# A nanobody on the strand edge of an acylphosphatase

The surface covered by the binder was a β-strand, with neighbouring loop and helical residues, on an acylphosphatase from Eubacteriales. The binder, a 122-residue nanobody, lay along this strand mainly through its CDR3 loop. All structures and binding outcomes described here were computed, not measured.

Target sequence: MEVIREHLVFTGRVQGVGFRYRASHLAGHYGVTGWIRNNYDGSVEAEMQGREEILDQIIQSLKQDSYIRIDWVTRDRMEPKPEERRFSVRY

Starting nanobody: QVQLVESGGGSAQPGGSLRLSCAVSGSTLRVGSLGWFRQAPGKQRELVARIRSSDGSTNYADSVKGRFTISRDNGWNTVYLQSNSLKPEDSAVYYCNVLLLNPSSPVSYKYWGQGTQVTVSS

Backbone model:
């Protein structure tokens, strides 16, 4: 119902394991908008916008991947961008 | 619905004092920390002070050490910032922040207030 936006940081084995690809596919499937990128320190950083329950589902789906290991997630609530239409990979 | 409501902002003369308060409601998760950040026009948001629930430890920006004091109520529902010896460079929008911890998974959540303006005349 309510659309929220979060800034997310994922730590663990999250680079070089298809994380951004899978997150982008899940975001597209559920209509989540935002962006995702690899950070220099080995973490994955994203902004995701959608219903909170859907963001929860995306994170749980990523945890179930055999090559991805998420050790910690920080979810930082931020202002929505209501005109955003896409989920993109940033470099 | 997590809500953070700041109060106590306003105008002060150099050398004056203000006491900021922030009430936190709407969550059943444990409070991991409470804090104050500020943002002046054209600048990035910066930490001012934080207090951790695990051990009560505090952390202050160098620019406010000795002048500002963070505290909280016993229930961790309200955080305060006693801001003494105010300077014009302390002028900014002050935001309270809460870190909430999920005891069932390795996830933390950060929430922010809408901000309260502090203006110290030059």
């Amino acid at each position: 119902m309510e659309v929220i936006r979060e800034h997310l940081v994922f730590t663990g084995r999250v680079q070089g394991v298809g994380f951004r690809y899978r997150a982008s596919h899940l975001a597209g499937h559920y209509g989540v908008t935002g962006w995702i990128r690899n950070n220099y320190d080995g973490s994955v950083e994203a902004e995701m916008q959608g219903r909170e329950e859907i963001l929860d589902q995306i994170i749980q789906s990523l945890k179930q991947d055999s090559y991805i290991r998420i050790d910690w997630v920080t979810r930082d609530r931020m202002e929505p961008k209501p005109e955003e239409r896409r989920f993109s990979v940033r470099y | 619905q997590v809500q953070l409501v700041e109060s106590g902002g306003g105008s002060a003369q150099p050398g004056g004092s203000l006491r900021l308060s922030c009430a936190v409601s709407g969550s059943t998760l444990r409070v991991g920390s409470l804090g104050w950040f500020r943002q002046a026009p054209g600048k990035q948001r910066e930490l001012v002070a934080r207090i951790r629930s695990s051990d009560g430890s505090t952390n202050y920006a160098d620019s406010v050490k000795g002048r500002f004091t963070i505290s909280r109520d016993n229930g961790w529902n309200t955080v305060y910032l006693q801001s003494n010896s105010l300077k014009p460079e302390d002028s900014a929008v002050y935001y309270c922040n809460v870190l909430l911890l999920n005891p069932s998974s390795p996830v933390s959540y950060k929430y922010w207030g809408q901000g309260t303006q502090v203006t110290v005349s030059s």

Numbering is sequential along each chain and follows no antibody scheme. The target strand ran from D71 to R77. Every mutation was in the binder's CDR3, and each variant was built on and compared with the template, the best design up to that point.

## 1. Y109F

Binder Y109 rested against target R75. With Y109F, the binder likely ranked alongside the template. The ring still met R75, suggesting that the hydroxyl added little.

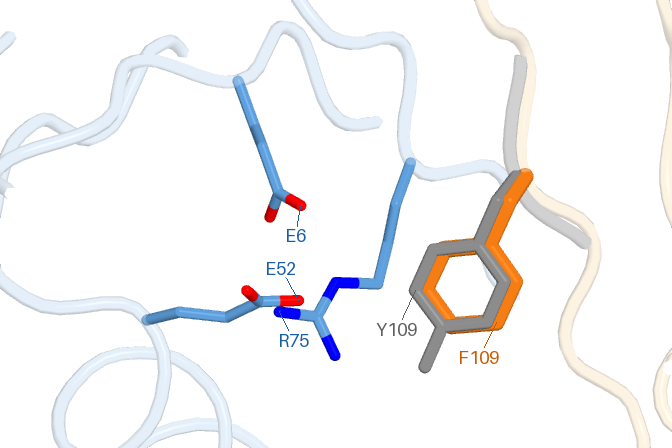
Y109F near target E6, E52 and R75, with the old side chain gray, the new one orange and target residues blue. These views use one predicted model apiece and draw its polar contacts as dashes; a bond that most other predictions lack is treated as absent in the text.

## 2. P106T, V107L, S108D and Y111F

P106 lay against target D71 and W72, with a backbone bond to V73. V107 touched R75, and Y111 touched R77. S108 packed against W72, hydrogen-bonded to W72 and T74, and paired its backbone with V73 and R75. Together, the mutations were predicted to disfavor binding strongly. No reliable pose emerged, and no single mutation could be blamed.

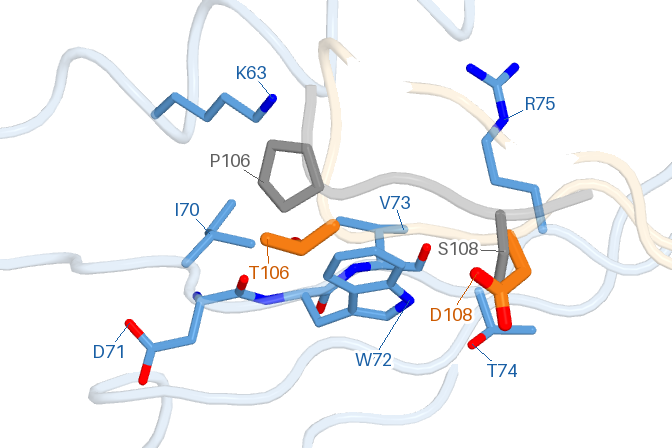
S108D and P106T, overlaid on the template's pose, beside target I70 to R75.

## 3. V107F, S108R, Y109F and Y111G

V107 and Y109 flanked target R75, S108 bonded to the strand, and Y111 met R77. The computed verdict was highly detrimental, and the binder could not be placed reliably. Since Y109F alone was tolerated, added bulk at 107 and 108 or the missing ring at 111 seemed likelier causes.

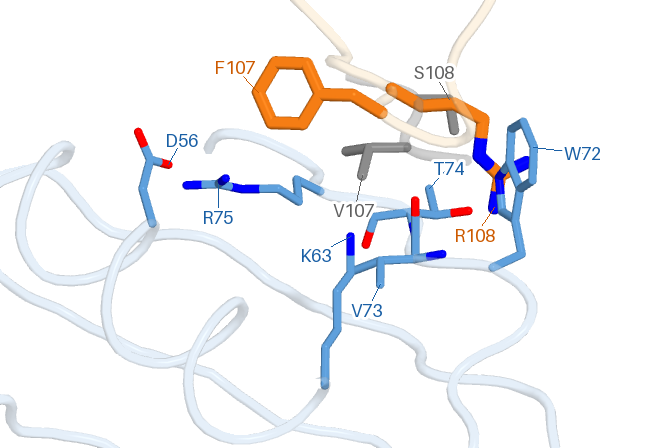
V107F and S108R, overlaid on the template's pose, near target K63 and W72 to R75.

## 4. Y111D

The ring of Y111 lay against target R77. The variant was predicted to bind far less strongly than the template and had no dependable pose. Aspartate might have paired with arginine, but apparently could not replace the broad surface of the ring.

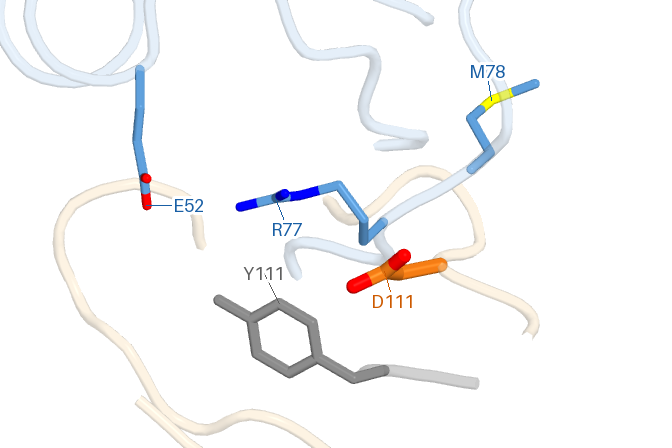
Y111D, overlaid on the template's pose, near target E52, R77 and M78.

## 5. N102D and S108A

N102 had no lasting target contact, whereas S108 hydrogen-bonded to target W72 and T74. With both mutations, the binder likely ranked far below the template. Its placement became uncertain. Loss of the serine hydroxyl was a plausible cause, although the new charge at 102 could also have mattered.

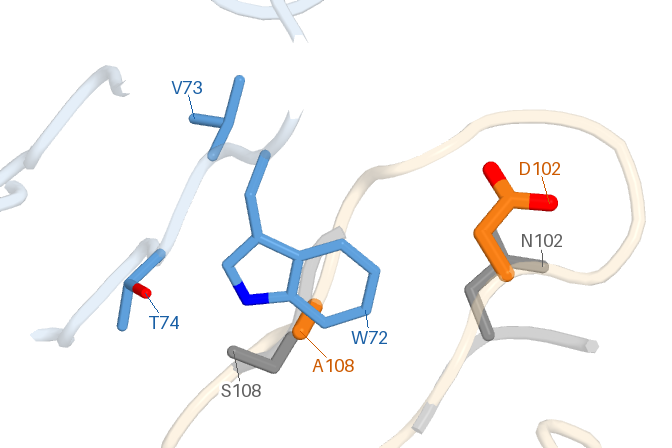
S108A and N102D with target W72, V73 and T74.

## 6. S104A and P106K

S104 made no persistent contact, while P106 touched target D71 and W72 and bonded to V73 through its backbone. The pair was predicted to favor binding, and this variant became the template.

A104 remained free, and K106 kept the V73 bond. Binder L101 now reached W72 and the S105 backbone bonded to target K63, while K110 and Y111 lost their contacts with R77. Removing proline may have let the loop settle differently, though the two mutations were not separated here.

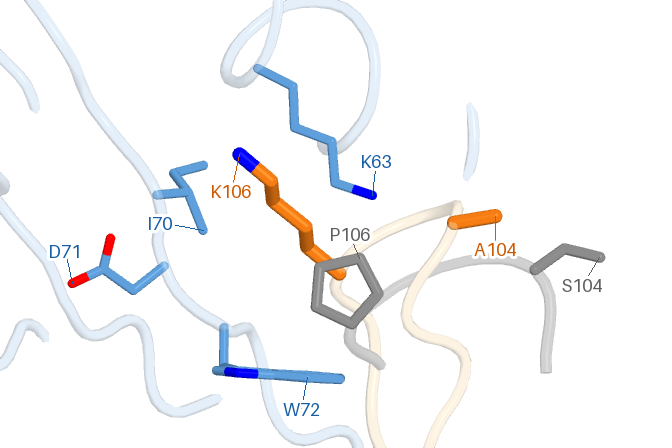
P106K and S104A near target K63, I70, D71 and W72.

## 7. Y109R

Y109 still leaned on target R75. The computed verdict on Y109R was beneficial, and it was carried into the template. R109 kept that packing and formed salt bridges with target E6 and E52, which probably outweighed the nearby positive charge of R75. Binder S108 now touched T74 without hydrogen-bonding to it.

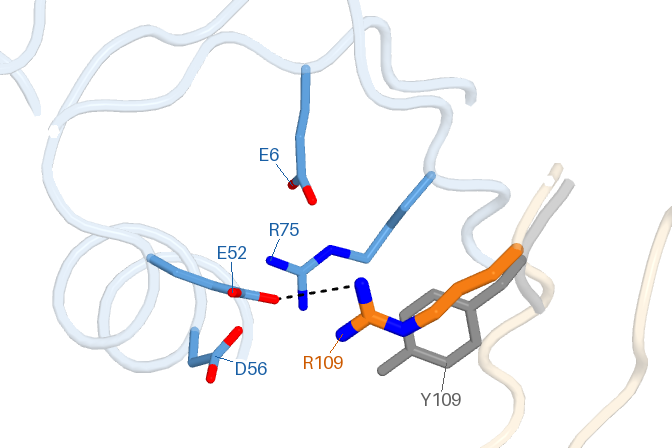
Y109R among target E6, E52, D56 and R75.

## 8. P103D and S105R

P103 grazed target W72, and the S105 backbone bonded to K63. The variant was expected to bind less strongly than the template. Both contacts persisted and S108 regained its hydrogen bond to T74, so the contacts did not explain the decline.

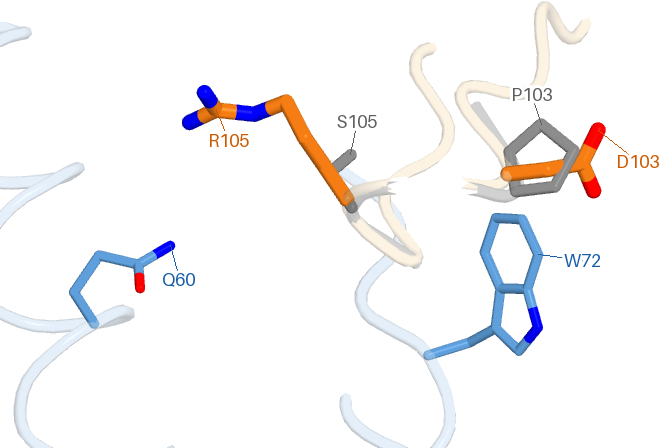
S105R and P103D near target Q60 and W72.

## 9. K106P

K106 packed against target W72 and paired its backbone with V73. With proline restored, the binder likely ranked far below the template, and no clear pose was found. Proline restricts the backbone and lacks an amide hydrogen, so it probably suited strand pairing poorly. This also supported a role for P106K in the earlier gain.

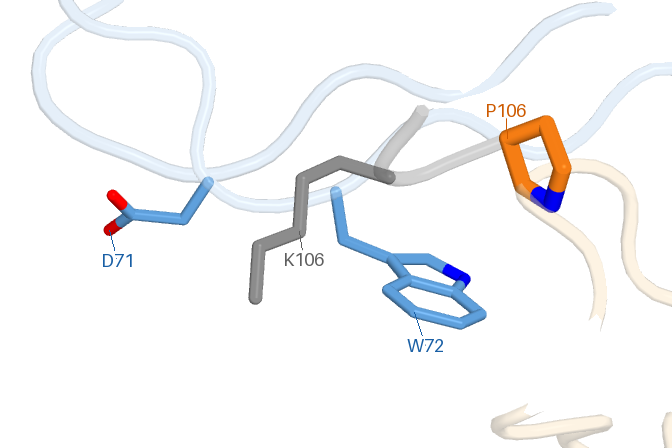
K106P beside target D71 and W72.

## 10. V107F and R109Y

V107 contacted target V73 and R75, while R109 touched R75 and bridged to E6 and E52. The mutations were predicted to disfavor binding strongly, leaving no trustworthy pose. Earlier templates had accommodated Y109, so crowding by F107 may have compounded the loss of the salt bridges.

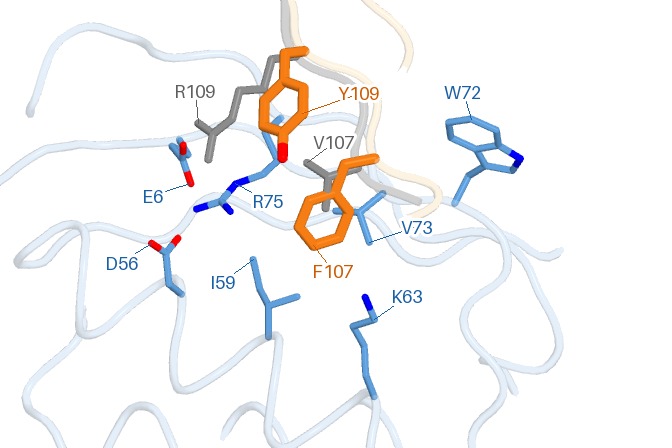
V107F and R109Y near target E6, K63, V73 and R75.

## 11. L99E, L101I, S105R and R109Y

L99 brushed target T74, L101 lay on W72, and the S105 backbone bonded to K63. R109 contacted E6, E52 and R75. The computed verdict was highly beneficial, and all four mutations entered the template.

E99 had no stable contact, I101 and R105 kept their predecessors' contacts, and Y109 met R75 without salt bridges. Binder S108 regained hydrogen bonds to W72 and T74, and K110 recovered its backbone bond to R77. Better pairing along the strand may explain the gain, but no mutation could be credited alone.

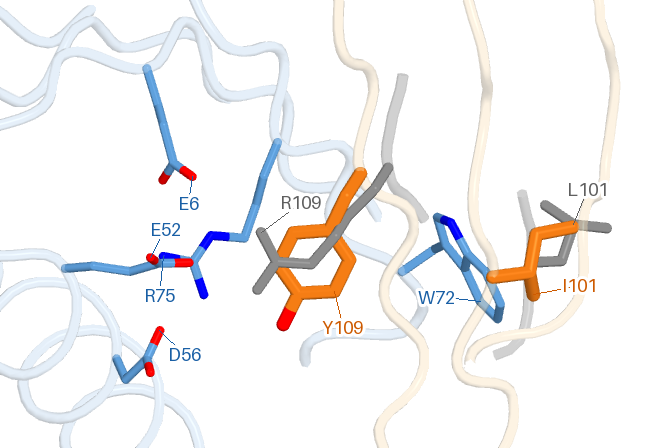
R109Y and L101I with target E6, E52, W72 and R75.

## 12. K106R, V107L, S108H and Y109V

K106 and S108 paired with the target backbone and lay against W72, while V107 met V73 and R75, and Y109 met R75. The variant was predicted to bind far less strongly than the template. Its position was unresolved, perhaps because three consecutive side chains had grown where the chains lay close together.

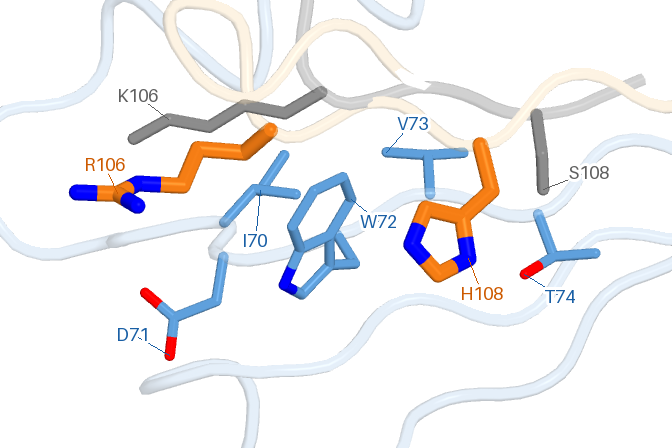
S108H and K106R beside target I70 to T74.

## 13. Y109L and Y111N

The two tyrosines rested on target R75 and R77, respectively. With both replaced, the binder likely ranked below the template. L109 still packed against R75, but N111 only skimmed R77, again suggesting a need for a large side chain at 111.

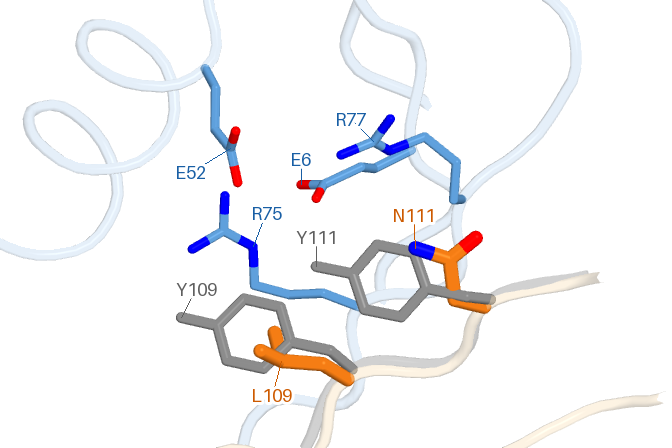
Y109L and Y111N near target E6, E52, R75 and R77.

## 14. Y109R and Y111N

The same contacts, Y109 with target R75 and Y111 with R77, were altered. This pair was predicted to disfavor binding. R109 formed salt bridges with target E6, E52 and D56 while staying close to the like-charged R75, and N111 made no lasting contact. The bridges apparently could not offset the missing rings.

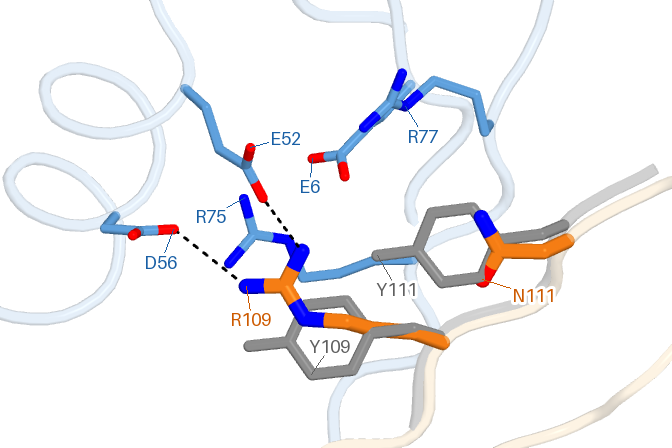
Y109R and Y111N near target E6, E52, D56, R75 and R77.

## 15. R105D, K106G, S108A and K110N

R105 bonded to target K63 through its backbone, and K106 and S108 engaged the strand around W72. K110 lay across T74 and D76, pairing its backbone with R75 and R77. The computed verdict was highly detrimental, with no convincing pose. Shortening four side chains probably removed too much packing and hydrogen bonding at once.

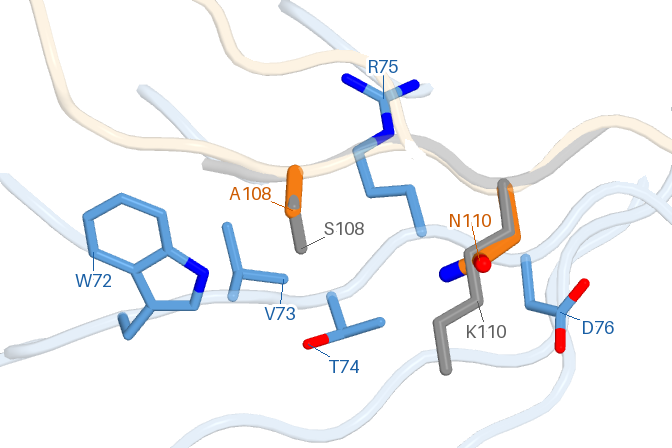
S108A and K110N, overlaid on the template's pose, beside target W72 to D76.

## 16. P103Y and S108F

P103 made slight contact with target W72, and S108 hydrogen-bonded to W72 and T74. The variant was expected to bind less strongly than the template. Both new rings packed against W72, and F108 also touched T74 and retained the backbone pairing. However, the serine's other hydrogen bonds and the contact of binder V107 with V73 were lost, and extra packing seemingly did not compensate.

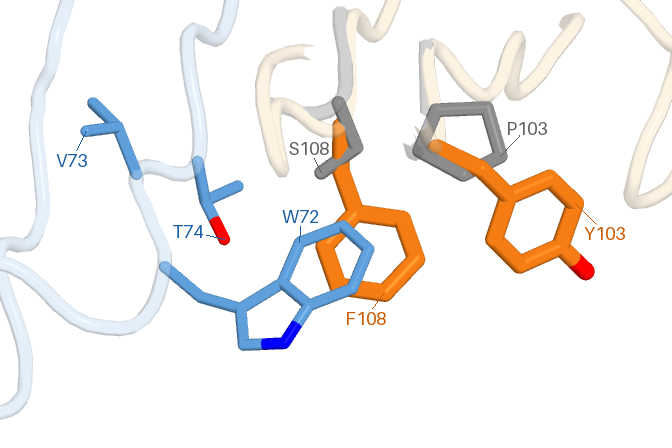
S108F and P103Y against target W72, V73 and T74.

## 17. I101L, N102Y, P103L and K110R

I101 lay on target W72, which N102 and P103 only grazed. K110 spanned T74 to R77. With these mutations, the binder likely ranked alongside the template. L103 packed against W72 as L101 loosened and Y102 lost contact, and S108 lost its T74 hydrogen bond. R110 kept all of lysine's contacts, suggesting that either long, basic side chain fitted.

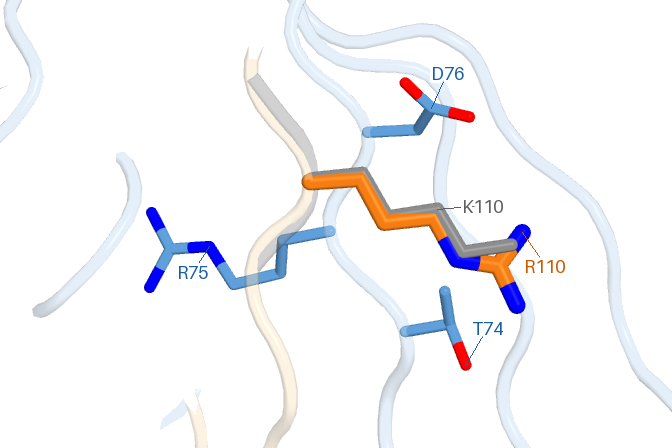
K110R beside target T74, R75 and D76.

## 18. N102Y and K110N

N102 brushed target W72, while K110 covered T74 and D76 and bonded to the strand backbone. The pair was predicted to disfavor binding. Y102 made no stable contact, and N110 kept the backbone bonds and D76 contact but no longer reached T74. Binder I101 also left W72, and S108 lost its T74 hydrogen bond. Because N102Y was tolerated in the preceding combination, the shorter residue at 110 was the likelier cause.

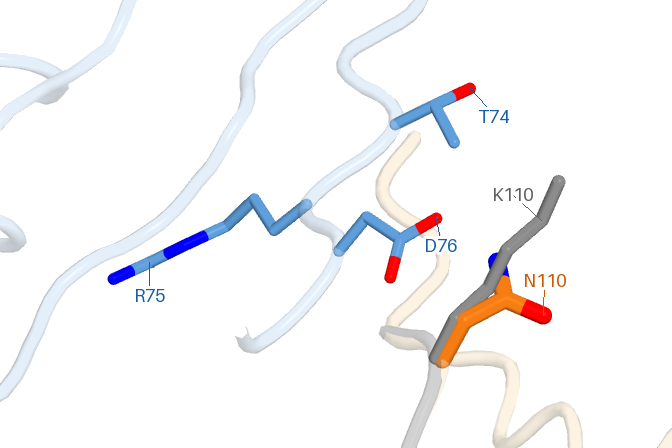
K110N beside target T74, R75 and D76.

## 19. R105G

R105 bonded to target K63 through its backbone. The computed verdict on R105G was inconsequential, and the template was retained. Glycine kept the bond, although S108 lost its hydrogen bond to T74. The arginine side chain therefore seemed dispensable.

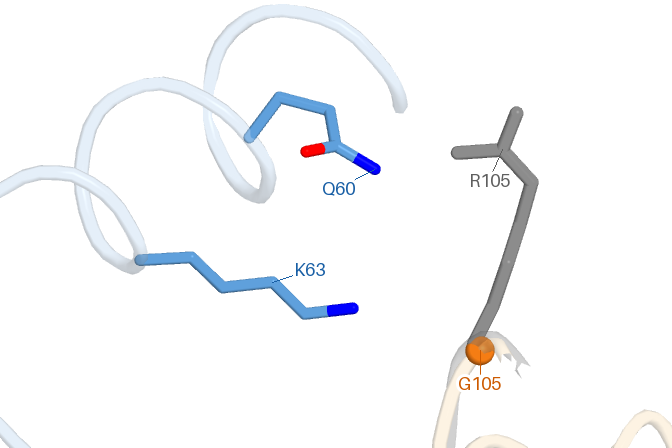
R105G near target Q60 and K63.

## What the target asks of a binder

The best design was variant 11, which carried L99E, L101I, S104A, S105R and P106K relative to the start. It had a confidently modelled interface and was predicted to bind far better than the starting nanobody.

Final nanobody: QVQLVESGGGSAQPGGSLRLSCAVSGSTLRVGSLGWFRQAPGKQRELVARIRSSDGSTNYADSVKGRFTISRDNGWNTVYLQSNSLKPEDSAVYYCNVELINPARKVSYKYWGQGTQVTVSS

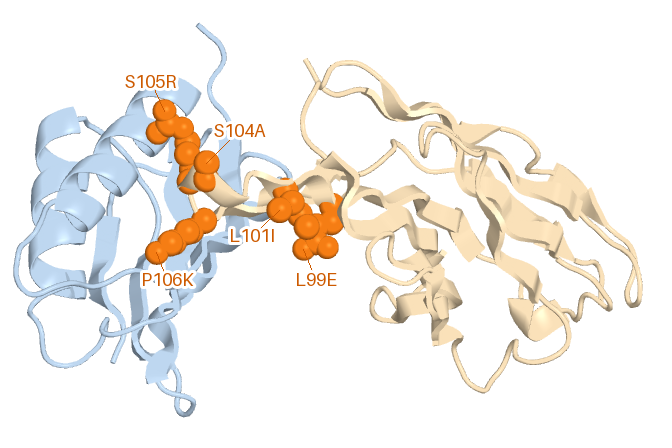
The final complex, with the target pale blue, the binder pale orange and side chains that differ from the start as orange spheres.

The predictions favored an extended CDR3 whose backbone at 106, 108 and 110 paired with target V73, R75 and R77. Binder I101 covered target W72, and framework W112 hydrogen-bonded to D76. They preferred lysine to proline at 106, a compact valine at 107, a small hydrogen-bonding serine at 108, a long basic residue at 110 and tyrosine at 111 against R77. Position 109 accepted an aromatic ring against R75, or arginine reaching the nearby acids, depending on the background. Position 105 appeared to need only its backbone.

The clearest things to avoid were proline at 106 and aspartate at 111. Enlarging 107, replacing S108 and shortening 110 also accompanied poorer predictions, though only in combination with other mutations.